Reshaping a helical minibinder against a DUF2170 protein

The target is a DUF2170 domain-containing protein from Xanthomonadales, possibly a single domain of it: MSPLTTTALYGLLAERYRNAPIAIELFEGAEPAINLTLHDFGEMEIQVAASGSQIFVSTVLAPADQVADRNGLNDACMRLNPLNPLSNLGLIQHEGKDTYIIFGELSASSSLDEVDEEIQVLAANTLDAAESLKPFFA

The starting design is an 80-residue minibinder: RKEELEEDKAFEEILSQLPDLREKLEELAEEVGMESIVELAIKLLKKKFKRHKHENKEAMPEIVEIAFESLLEFLEKRKQ

Backbone model:
């Protein structure tokens, strides 16, 4: 069974979301990526990409410069990650700036139903985290 | 709704197995202003419970206890 590529996954997701309140775009290039805009989640943007044997699903929680207590937030995130179904909190560099994200990883051999579930869970977990982690933000 | 209510009751029964630890956690969270972190952890644990297959749900009391002890350590550090 061949792993899904980002472009193949785009075609499958575009078909699945044809009548859903979700906009989908493919950004081509050396590292292709899918951007989803979830209209029912306040225009939340979720990125999806396949890389080798994995599908990566992510969204931005907050720029790190909005965090007043980064040490506290990092400690909390590390402790919360084992509790998160299909999602984890992380810190990446985005356009030269530290950015907190929520992300998940699936096998590239996952079914489309499993990919859709990950997207839905990620969206819900992001809203929950944004509300609940407010004590750490400026 | 009926299925959701029954699973909510089942999860609350699991929490009832750890009343002293839960009480200590919630009391300390209030003391340091971190109630929302405990609420998030409980919500995530409930989601985890609802995703477990039938045979795997027996491990949930231990998973909850481990999570609560980890959060207690976090909150103790913030209290100093």
């Amino acid at each position: 069974m061949s792993p899904l590529t980002t472009t193949a996954l785009y075609g499958l997701l575009a078909e699945r979301y044809r009548n859903a309140p979700i906009a989908i775009e493919l950004f081509e290039g050396a590292e292709p990526a899918i951007n989803l805009t979830l209209h029912d989640f306040g225009e939340m943007e979720i990125q999806v990409a396949a890389s080798g044997s994995q599908i990566f699903v992510s969204t931005v929680l907050a720029p790190a410069d909005q965090v007043a207590d980064r040490n506290g937030l990092n400690d909390a995130c590390m402790r919360l990650n084992p509790l998160n179904p299909l999602s984890n909190l992380g810190l990446i560099q985005h356009e030269g700036k530290d950015t907190y994200i929520i992300f998940g990883e699936l096998s590239a051999s996952s079914s489309l139903d499993e990919v859709d579930e990950e997207i839905q869970v990620l969206a819900a977990n992001t809203l929950d985290a944004a509300e609940s982690l407010k004590p750490f933000f400026a | 709704r009926k299925e959701e209510l029954e699973e909510d009751k089942a999860f609350e029964e699991i929490l009832s197995q750890l009343p002293d630890l839960r009480e200590k956690l919630e009391e300390l969270a209030e003391e340091v202003g971190m109630e929302s972190i405990v609420e998030l952890a409980i919500k995530l644990l409930k989601k985890k419970f609802k995703r477990h297959k039938h045979e795997n749900k027996e491990a949930m009391p231990e998973i909850v206890e481990i999570a609560f002890e980890s959060l207690l350590e976090f909150l103790e550090k913030r209290k100093q």

The site is mostly helical. Target L83, L133 and F136 offer nonpolar surface, flanked by the charges of D75, R79 and D128, while loops contribute D69 and N84 to L86. The binder meets it with helices 3 and 4. All structures and effects on binding here are computed, not measured, and may be mistaken. Substitutions are always in the binder, and each variant is made from, and compared with, the running best, initially the starting design.

1. With K43->L, S70->E and K77->R, predicted affinity decreases sharply. In the starting design, K43 forms a salt bridge with target D128, S70 hydrogen bonds to target R79, and K77 pairs with target D75. Leucine cannot replace the first charge pair, and glutamate needs more room than serine. The variant has no reliable placement on the target, so these explanations are inferences.

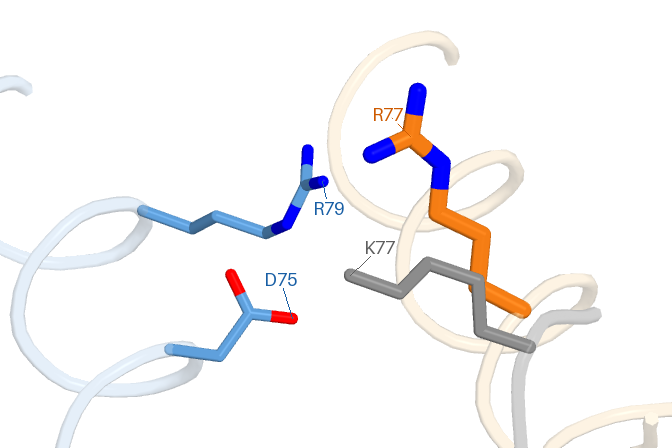
K77->R beside target D75 and R79, with the old side chain gray, the new one orange and target residues blue. Here and below, any dashes link polar atoms that lie close in one sampled model; the discussion ignores those that don't recur across predictions.

2. L40->V, E73->L and F74->A make predicted binding far weaker, with no dependable pose. Binder L40 lies against target D128 and S132, E73 against target R79, and F74 across target D75, A76, R79 and F136. Alanine removes that whole ring, a plausible cause, though the other substitutions may contribute.

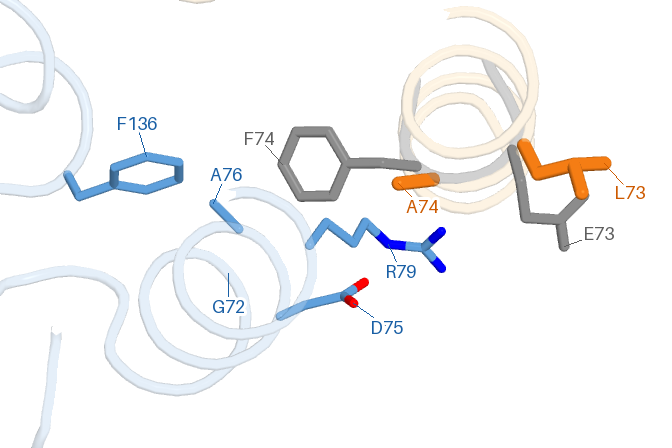
F74->A and E73->L, laid onto the earlier design's pose, near target A76, R79 and F136.

3. The variant carrying K43->E, S70->A and F74->L is predicted to bind much more weakly. Its position is uncertain, but the chemistry suggests several costs. Glutamate would face the like charge of target D128, alanine lacks serine's hydroxyl beside target R79, and leucine is greasy without offering a flat aromatic face.

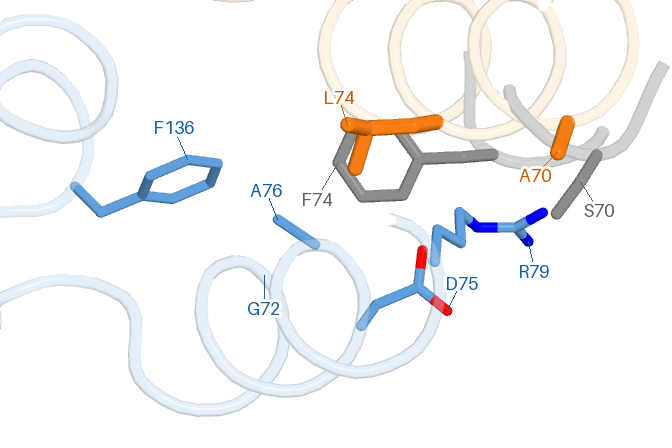
F74->L and S70->A near target D75, A76, R79 and F136.

4. After L44->A, K47->R and K77->H, the modelled interface deteriorates severely and no clear arrangement emerges. Alanine would cover less of target L83 and N84 than L44 does. Binder K47 bonds to both N125 and D128 of the target, a geometry arginine may not reproduce, and mostly neutral histidine is a poor partner for target D75.

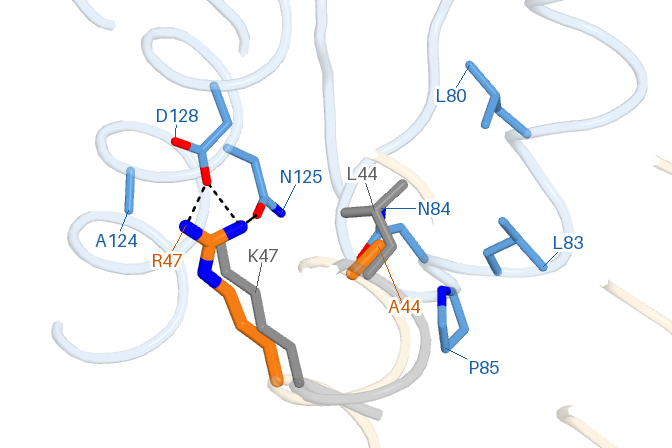
K47->R and L44->A near target L83, N84, N125 and D128.

5. L40->I, K43->H and R51->L together bring a steep decrease in predicted affinity. The complex cannot be modelled with confidence. Two starting salt bridges are probably forfeited, from K43 to target D128 and from R51 to target E117, while isoleucine changes the shape presented to target S132.

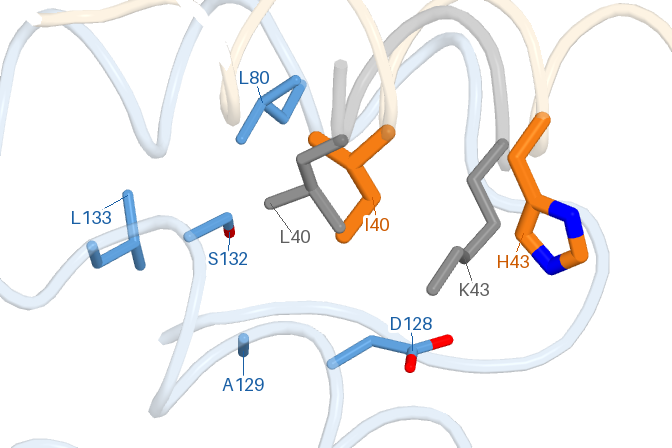
L40->I and K43->H near target D128, S132 and L133.

6. For A41->F, L44->M, E73->Y and F74->V, predicted binding is far weaker, again without a settled pose. Binder A41 only grazes target L80 and L83, and a ring there could crowd the neighbouring position 44. Valine is too short to span the surface F74 covers, and tyrosine next door evidently does not rescue the combination.

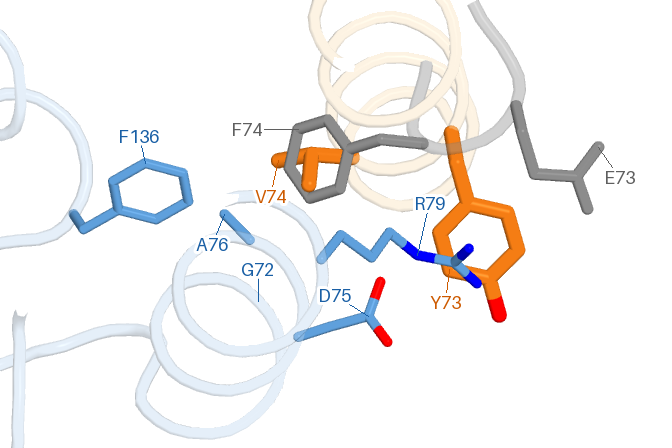
F74->V and E73->Y near target D75, R79 and F136.

7. With R22->K, L44->Q and I63->L, predicted affinity increases. Q44 keeps leucine's contact with target L83 and adds hydrogen bonds to target N84 and N125. An amide suits this boundary between greasy and polar surface. Binder L40 also reaches target L80, and K48 settles against target L83. Positions 22 and 63 make no persistent contact, so Q44 is the likeliest contributor, although it is not tested alone. This variant becomes the running best.

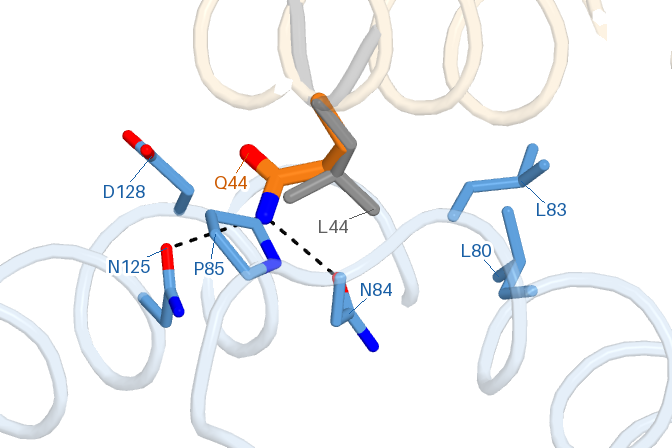
L44->Q among target L83, N84 and N125.

8. M34->L, R51->Y and R78->E leave predicted affinity essentially unchanged. L34 covers target P135 and F136 as methionine does. Y51 retains contact with target L86 but gives up target P85 and the salt bridge to target E117. E78 replaces a salt bridge to target D69 with a like-charge approach. Either these two peripheral bridges matter little or the effects offset one another. The substitutions are not kept.

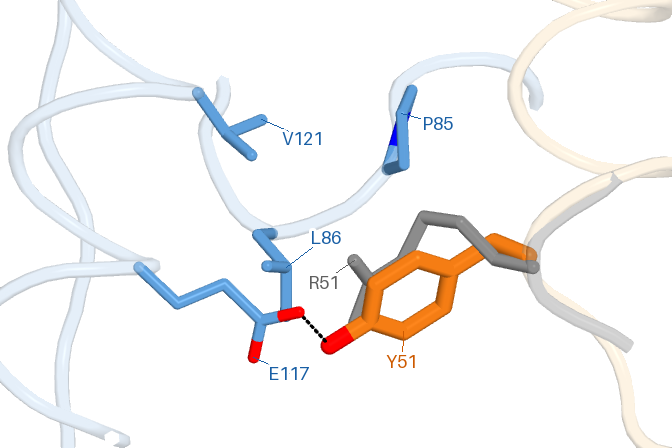
R51->Y near target P85, L86 and E117.

9. On making K43->H, Q44->F, F74->H and R78->H, the modelled interface deteriorates drastically, leaving no trustworthy pose. Phenylalanine cannot make Q44's hydrogen bonds, and histidines would weaken the charge pairs with target D128 and D69. H74 keeps a ring beside target F136, but a smaller, more polar one.

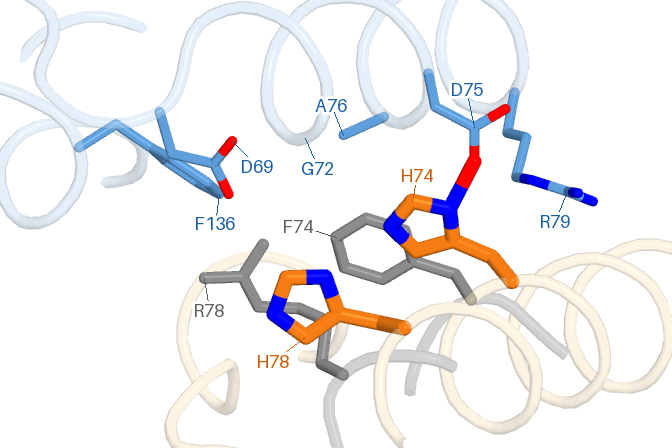
F74->H and R78->H near target D69, R79 and F136.

10. A variant with I37->A, A41->V and R78->G is predicted to bind far more weakly and finds no convincing placement. Alanine would withdraw most of I37's packing against target L133 and F136. Valine adds branching near target L80 and L83, while glycine removes the bridge to target D69 and may loosen helix 4.

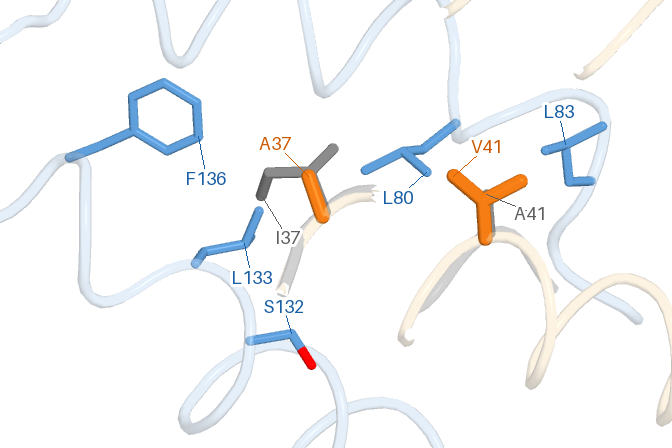
I37->A and A41->V, laid onto the earlier design's pose, near target L83, L133 and F136.

11. S36->L, L40->Q and K77->A cause a large decrease in predicted affinity. With the pose unresolved, the old contacts are the only guide. Leucine cannot make S36's hydrogen bond to the backbone of target S132, glutamine would put a polar group against target L80, and alanine cannot pair with target D75.

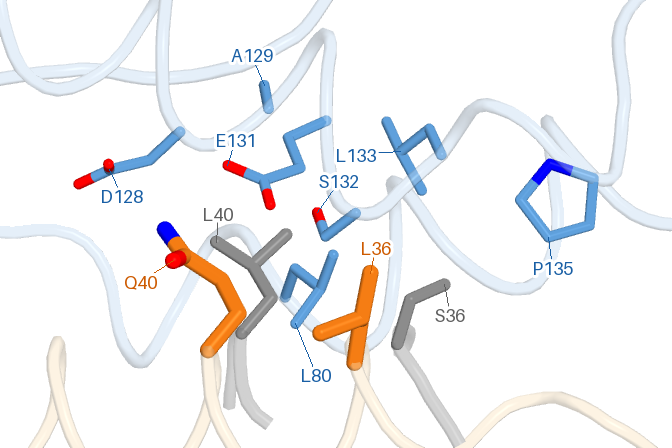
L40->Q and S36->L near target L80, D128 and S132.

12. With L45->M, R51->Y, H52->N and L72->M, the modelled interface improves. M45 takes over leucine's contact with target L83. Y51 rests on target L86 and E117, hydrogen bonding to the latter in place of arginine's salt bridge. Positions 52 and 72 have no lasting target contact. The same tyrosine brings no net gain in variant 8, so its benefit may depend on context, or the other substitutions may be responsible. All four pass into the running best.

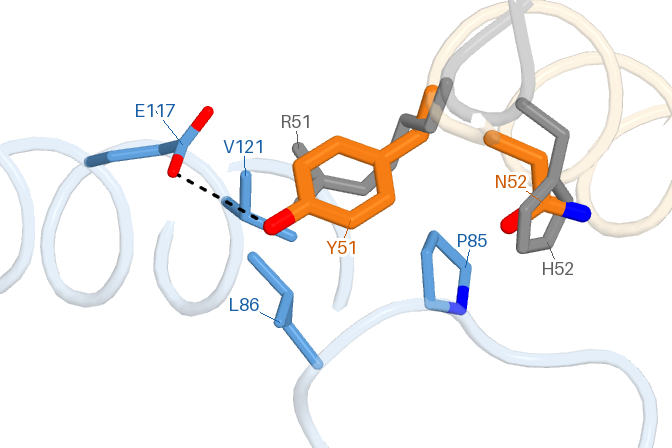
R51->Y and H52->N near target P85, L86 and E117.

13. Predicted binding is much weaker with A41->E, K43->E and Q44->W. Tryptophan spreads over target L80, L83, L89 and A129 and hydrogen bonds to target D128, but glutamine's bonds to target N84 and N125 disappear. E43 loses the salt bridge and scarcely reaches target D128, and E41 sets a charge against target L83. Broader contact apparently cannot compensate for mismatched chemistry.

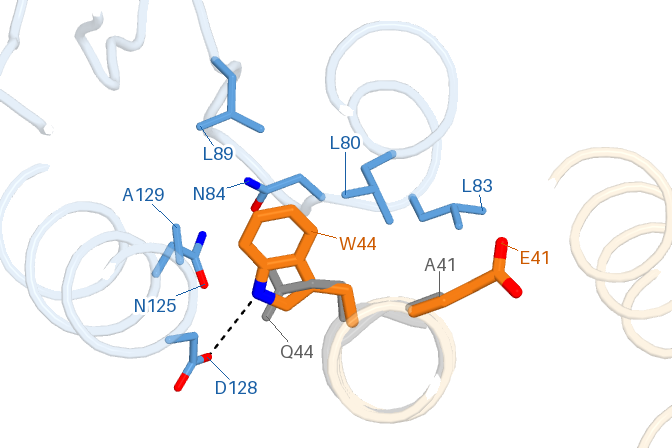
Q44->W and A41->E among target L80, L83, N84, N125 and D128.

14. M34->L, I37->V and K48->Y decrease predicted affinity. L34 again preserves its contacts, but the shorter V37 keeps only target F136 and loses target L133. Y48 merely brushes target L83, where lysine packs against it. Binder Y51 gains target P85, while Q44 packs less against target N84. Since L34 is tolerated in variant 8, thinner packing at 37 and 48 is the more probable cost.

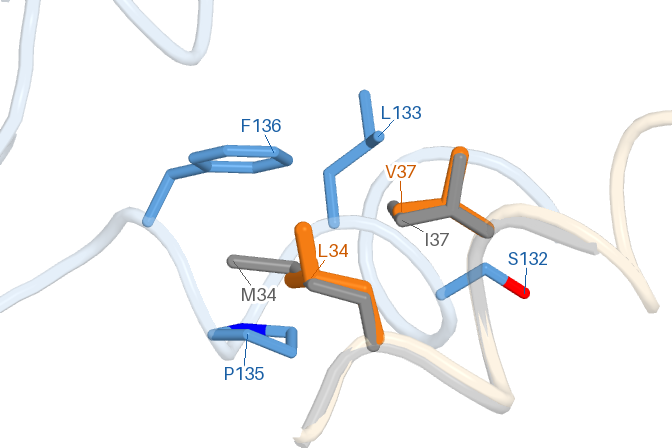
I37->V and M34->L beside target L133, P135 and F136.

15. The variant with R1->S, Q17->K and H54->G is predicted to bind more tightly. None of these positions has a steady target contact before or after, and binder Y51 even loses its packing on target E117. The contacts do not explain the gain, though an effect on the binder's own fold is possible. This becomes the running best.

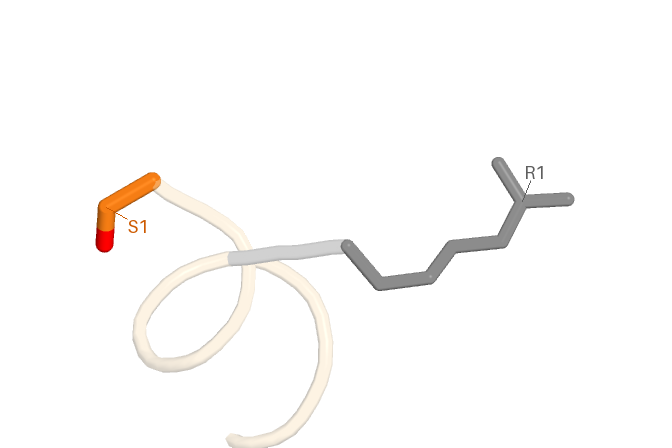
R1->S, with the old binder laid onto the new pose and no target residue close enough to draw.

16. With M34->A, S36->D and L40->F, the modelled interface deteriorates. A34 no longer reaches target P135 and F136. D36 still touches target S132 but loses the bond to its backbone. F40 gains target A129 at the expense of target L133, which binder I37 also loses. The nonpolar patch around target L133 and F136 ends up less well covered, a likely reason for the decline.

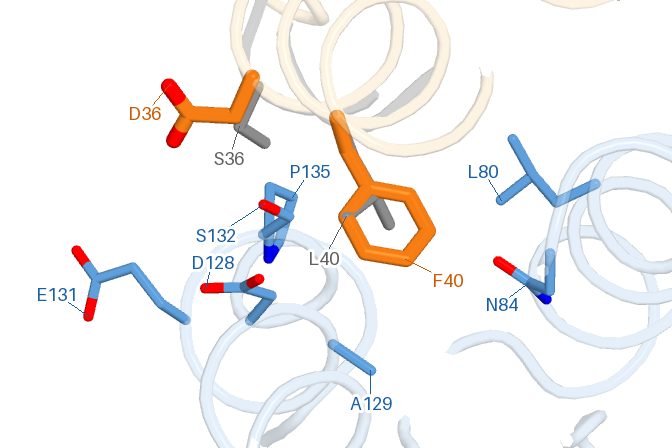
L40->F and S36->D near target L80, A129 and S132.

17. Predicted affinity decreases with L40->M, E73->R and K77->H. M40 keeps target L80, S132 and L133 but trades target D128 for A129. Position 73 only skims target R79 with either side chain. H77 loses the salt bridge to target D75, perhaps the main cost, and a new hydrogen bond from binder K48 to the backbone of target P82 does not make up the difference.

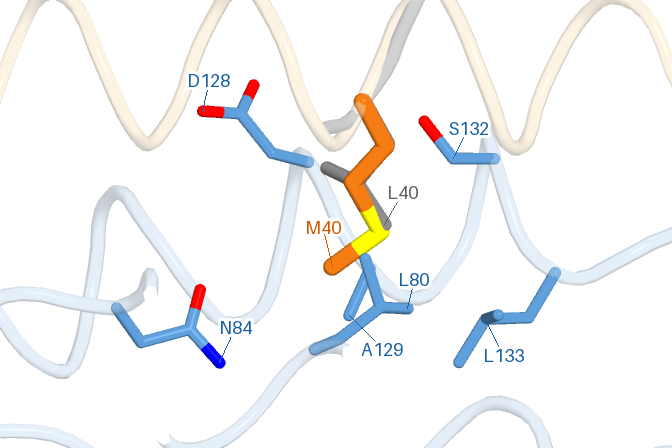
L40->M near target L80, A129, S132 and L133.

18. Combining A67->W, F74->L and K77->R makes predicted binding far weaker. R77 preserves the bridge to target D75, and W67 adds target P82 to its contact with target L83. However, L74 falls short of target F136, and binder L63, which by now packs on target L83, loses that contact. Binder K48 and E73 gain contacts, but the missing ring and the bulk at 67 plausibly outweigh them.

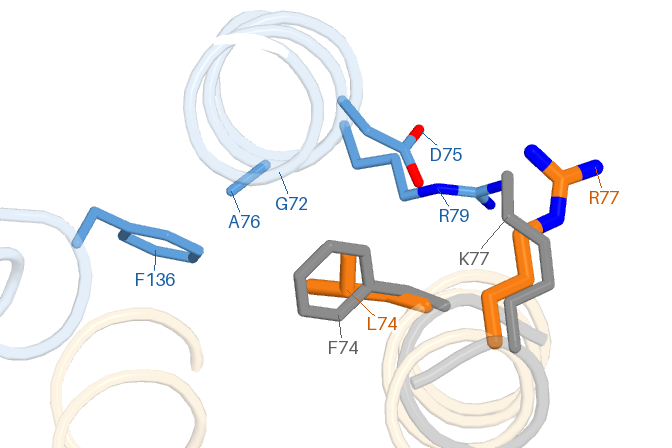
F74->L and K77->R near target D75, R79 and F136.

19. With A41->G, A67->Y and F74->E, the modelled interface deteriorates greatly. G41 grazes the target much as alanine does, and Y67 adds contact with target R79. E74 forms a salt bridge with that arginine, but it abandons target A76 and F136 and approaches the like-charged target D75, whose bridge to binder K77 is lost. The new charge pair seems a poor exchange for aromatic packing.

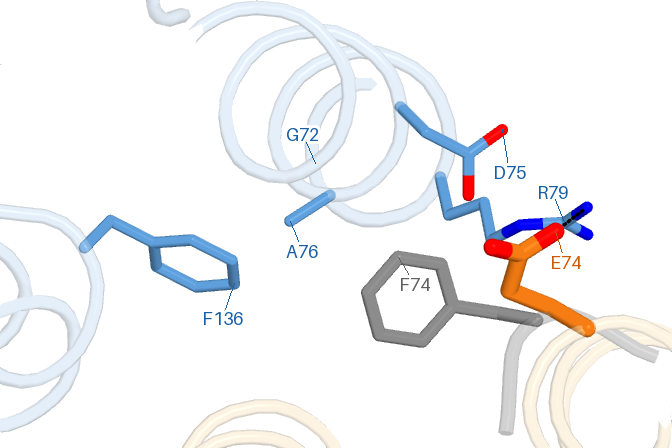
F74->E near target D75, A76, R79 and F136.

The best design overall is variant 15, which also carries the substitutions of variants 7 and 12. Its interface is modelled with confidence, and its predicted binding is far stronger than that of the starting design: SKEELEEDKAFEEILSKLPDLKEKLEELAEEVGMESIVELAIKQMKKKFKYNKGENKEAMPELVEIAFESLMEFLEKRKQ

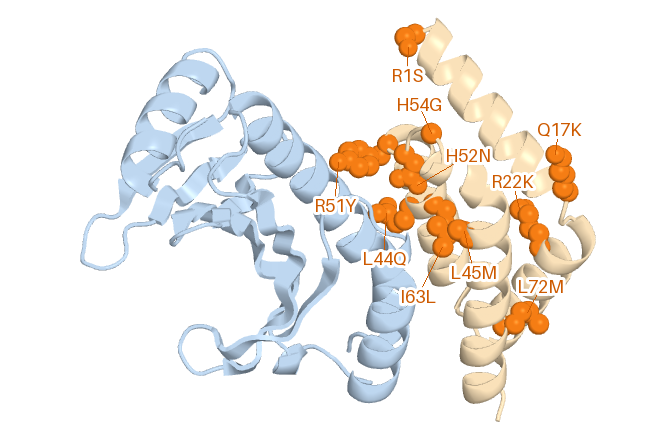
The final complex, with the target pale blue, the binder pale orange and side chains that differ from the start as orange spheres.

The predictions favor a binder with well-fitted nonpolar packing bordered by specific polar bonds, although every substitution comes in a group and individual roles remain inferred. On helix 3, they favor methionine or leucine at 34, isoleucine at 37 and leucine at 40 to cover target L80, L133, P135 and F136. Binder S36 bonds to the backbone of target S132, Q44 to target N84 and N125, and K43 and K47 pair with target D128. Binder M45, K48, L63 and A67 surround target L83, while Y51 rests on target P85 and L86.

On helix 4, the predictions favor phenylalanine at 74, reaching from target R79 to F136, with serine at 70 bonding to target R79 and lysine at 77 facing target D75. The outer bridge from binder R78 to target D69 appears more dispensable. They disfavor replacing F74 or A41, shortening I37, removing the positive charge at 43 or 77, and putting large rings at 44 or 67, even where those rings touch more of the target.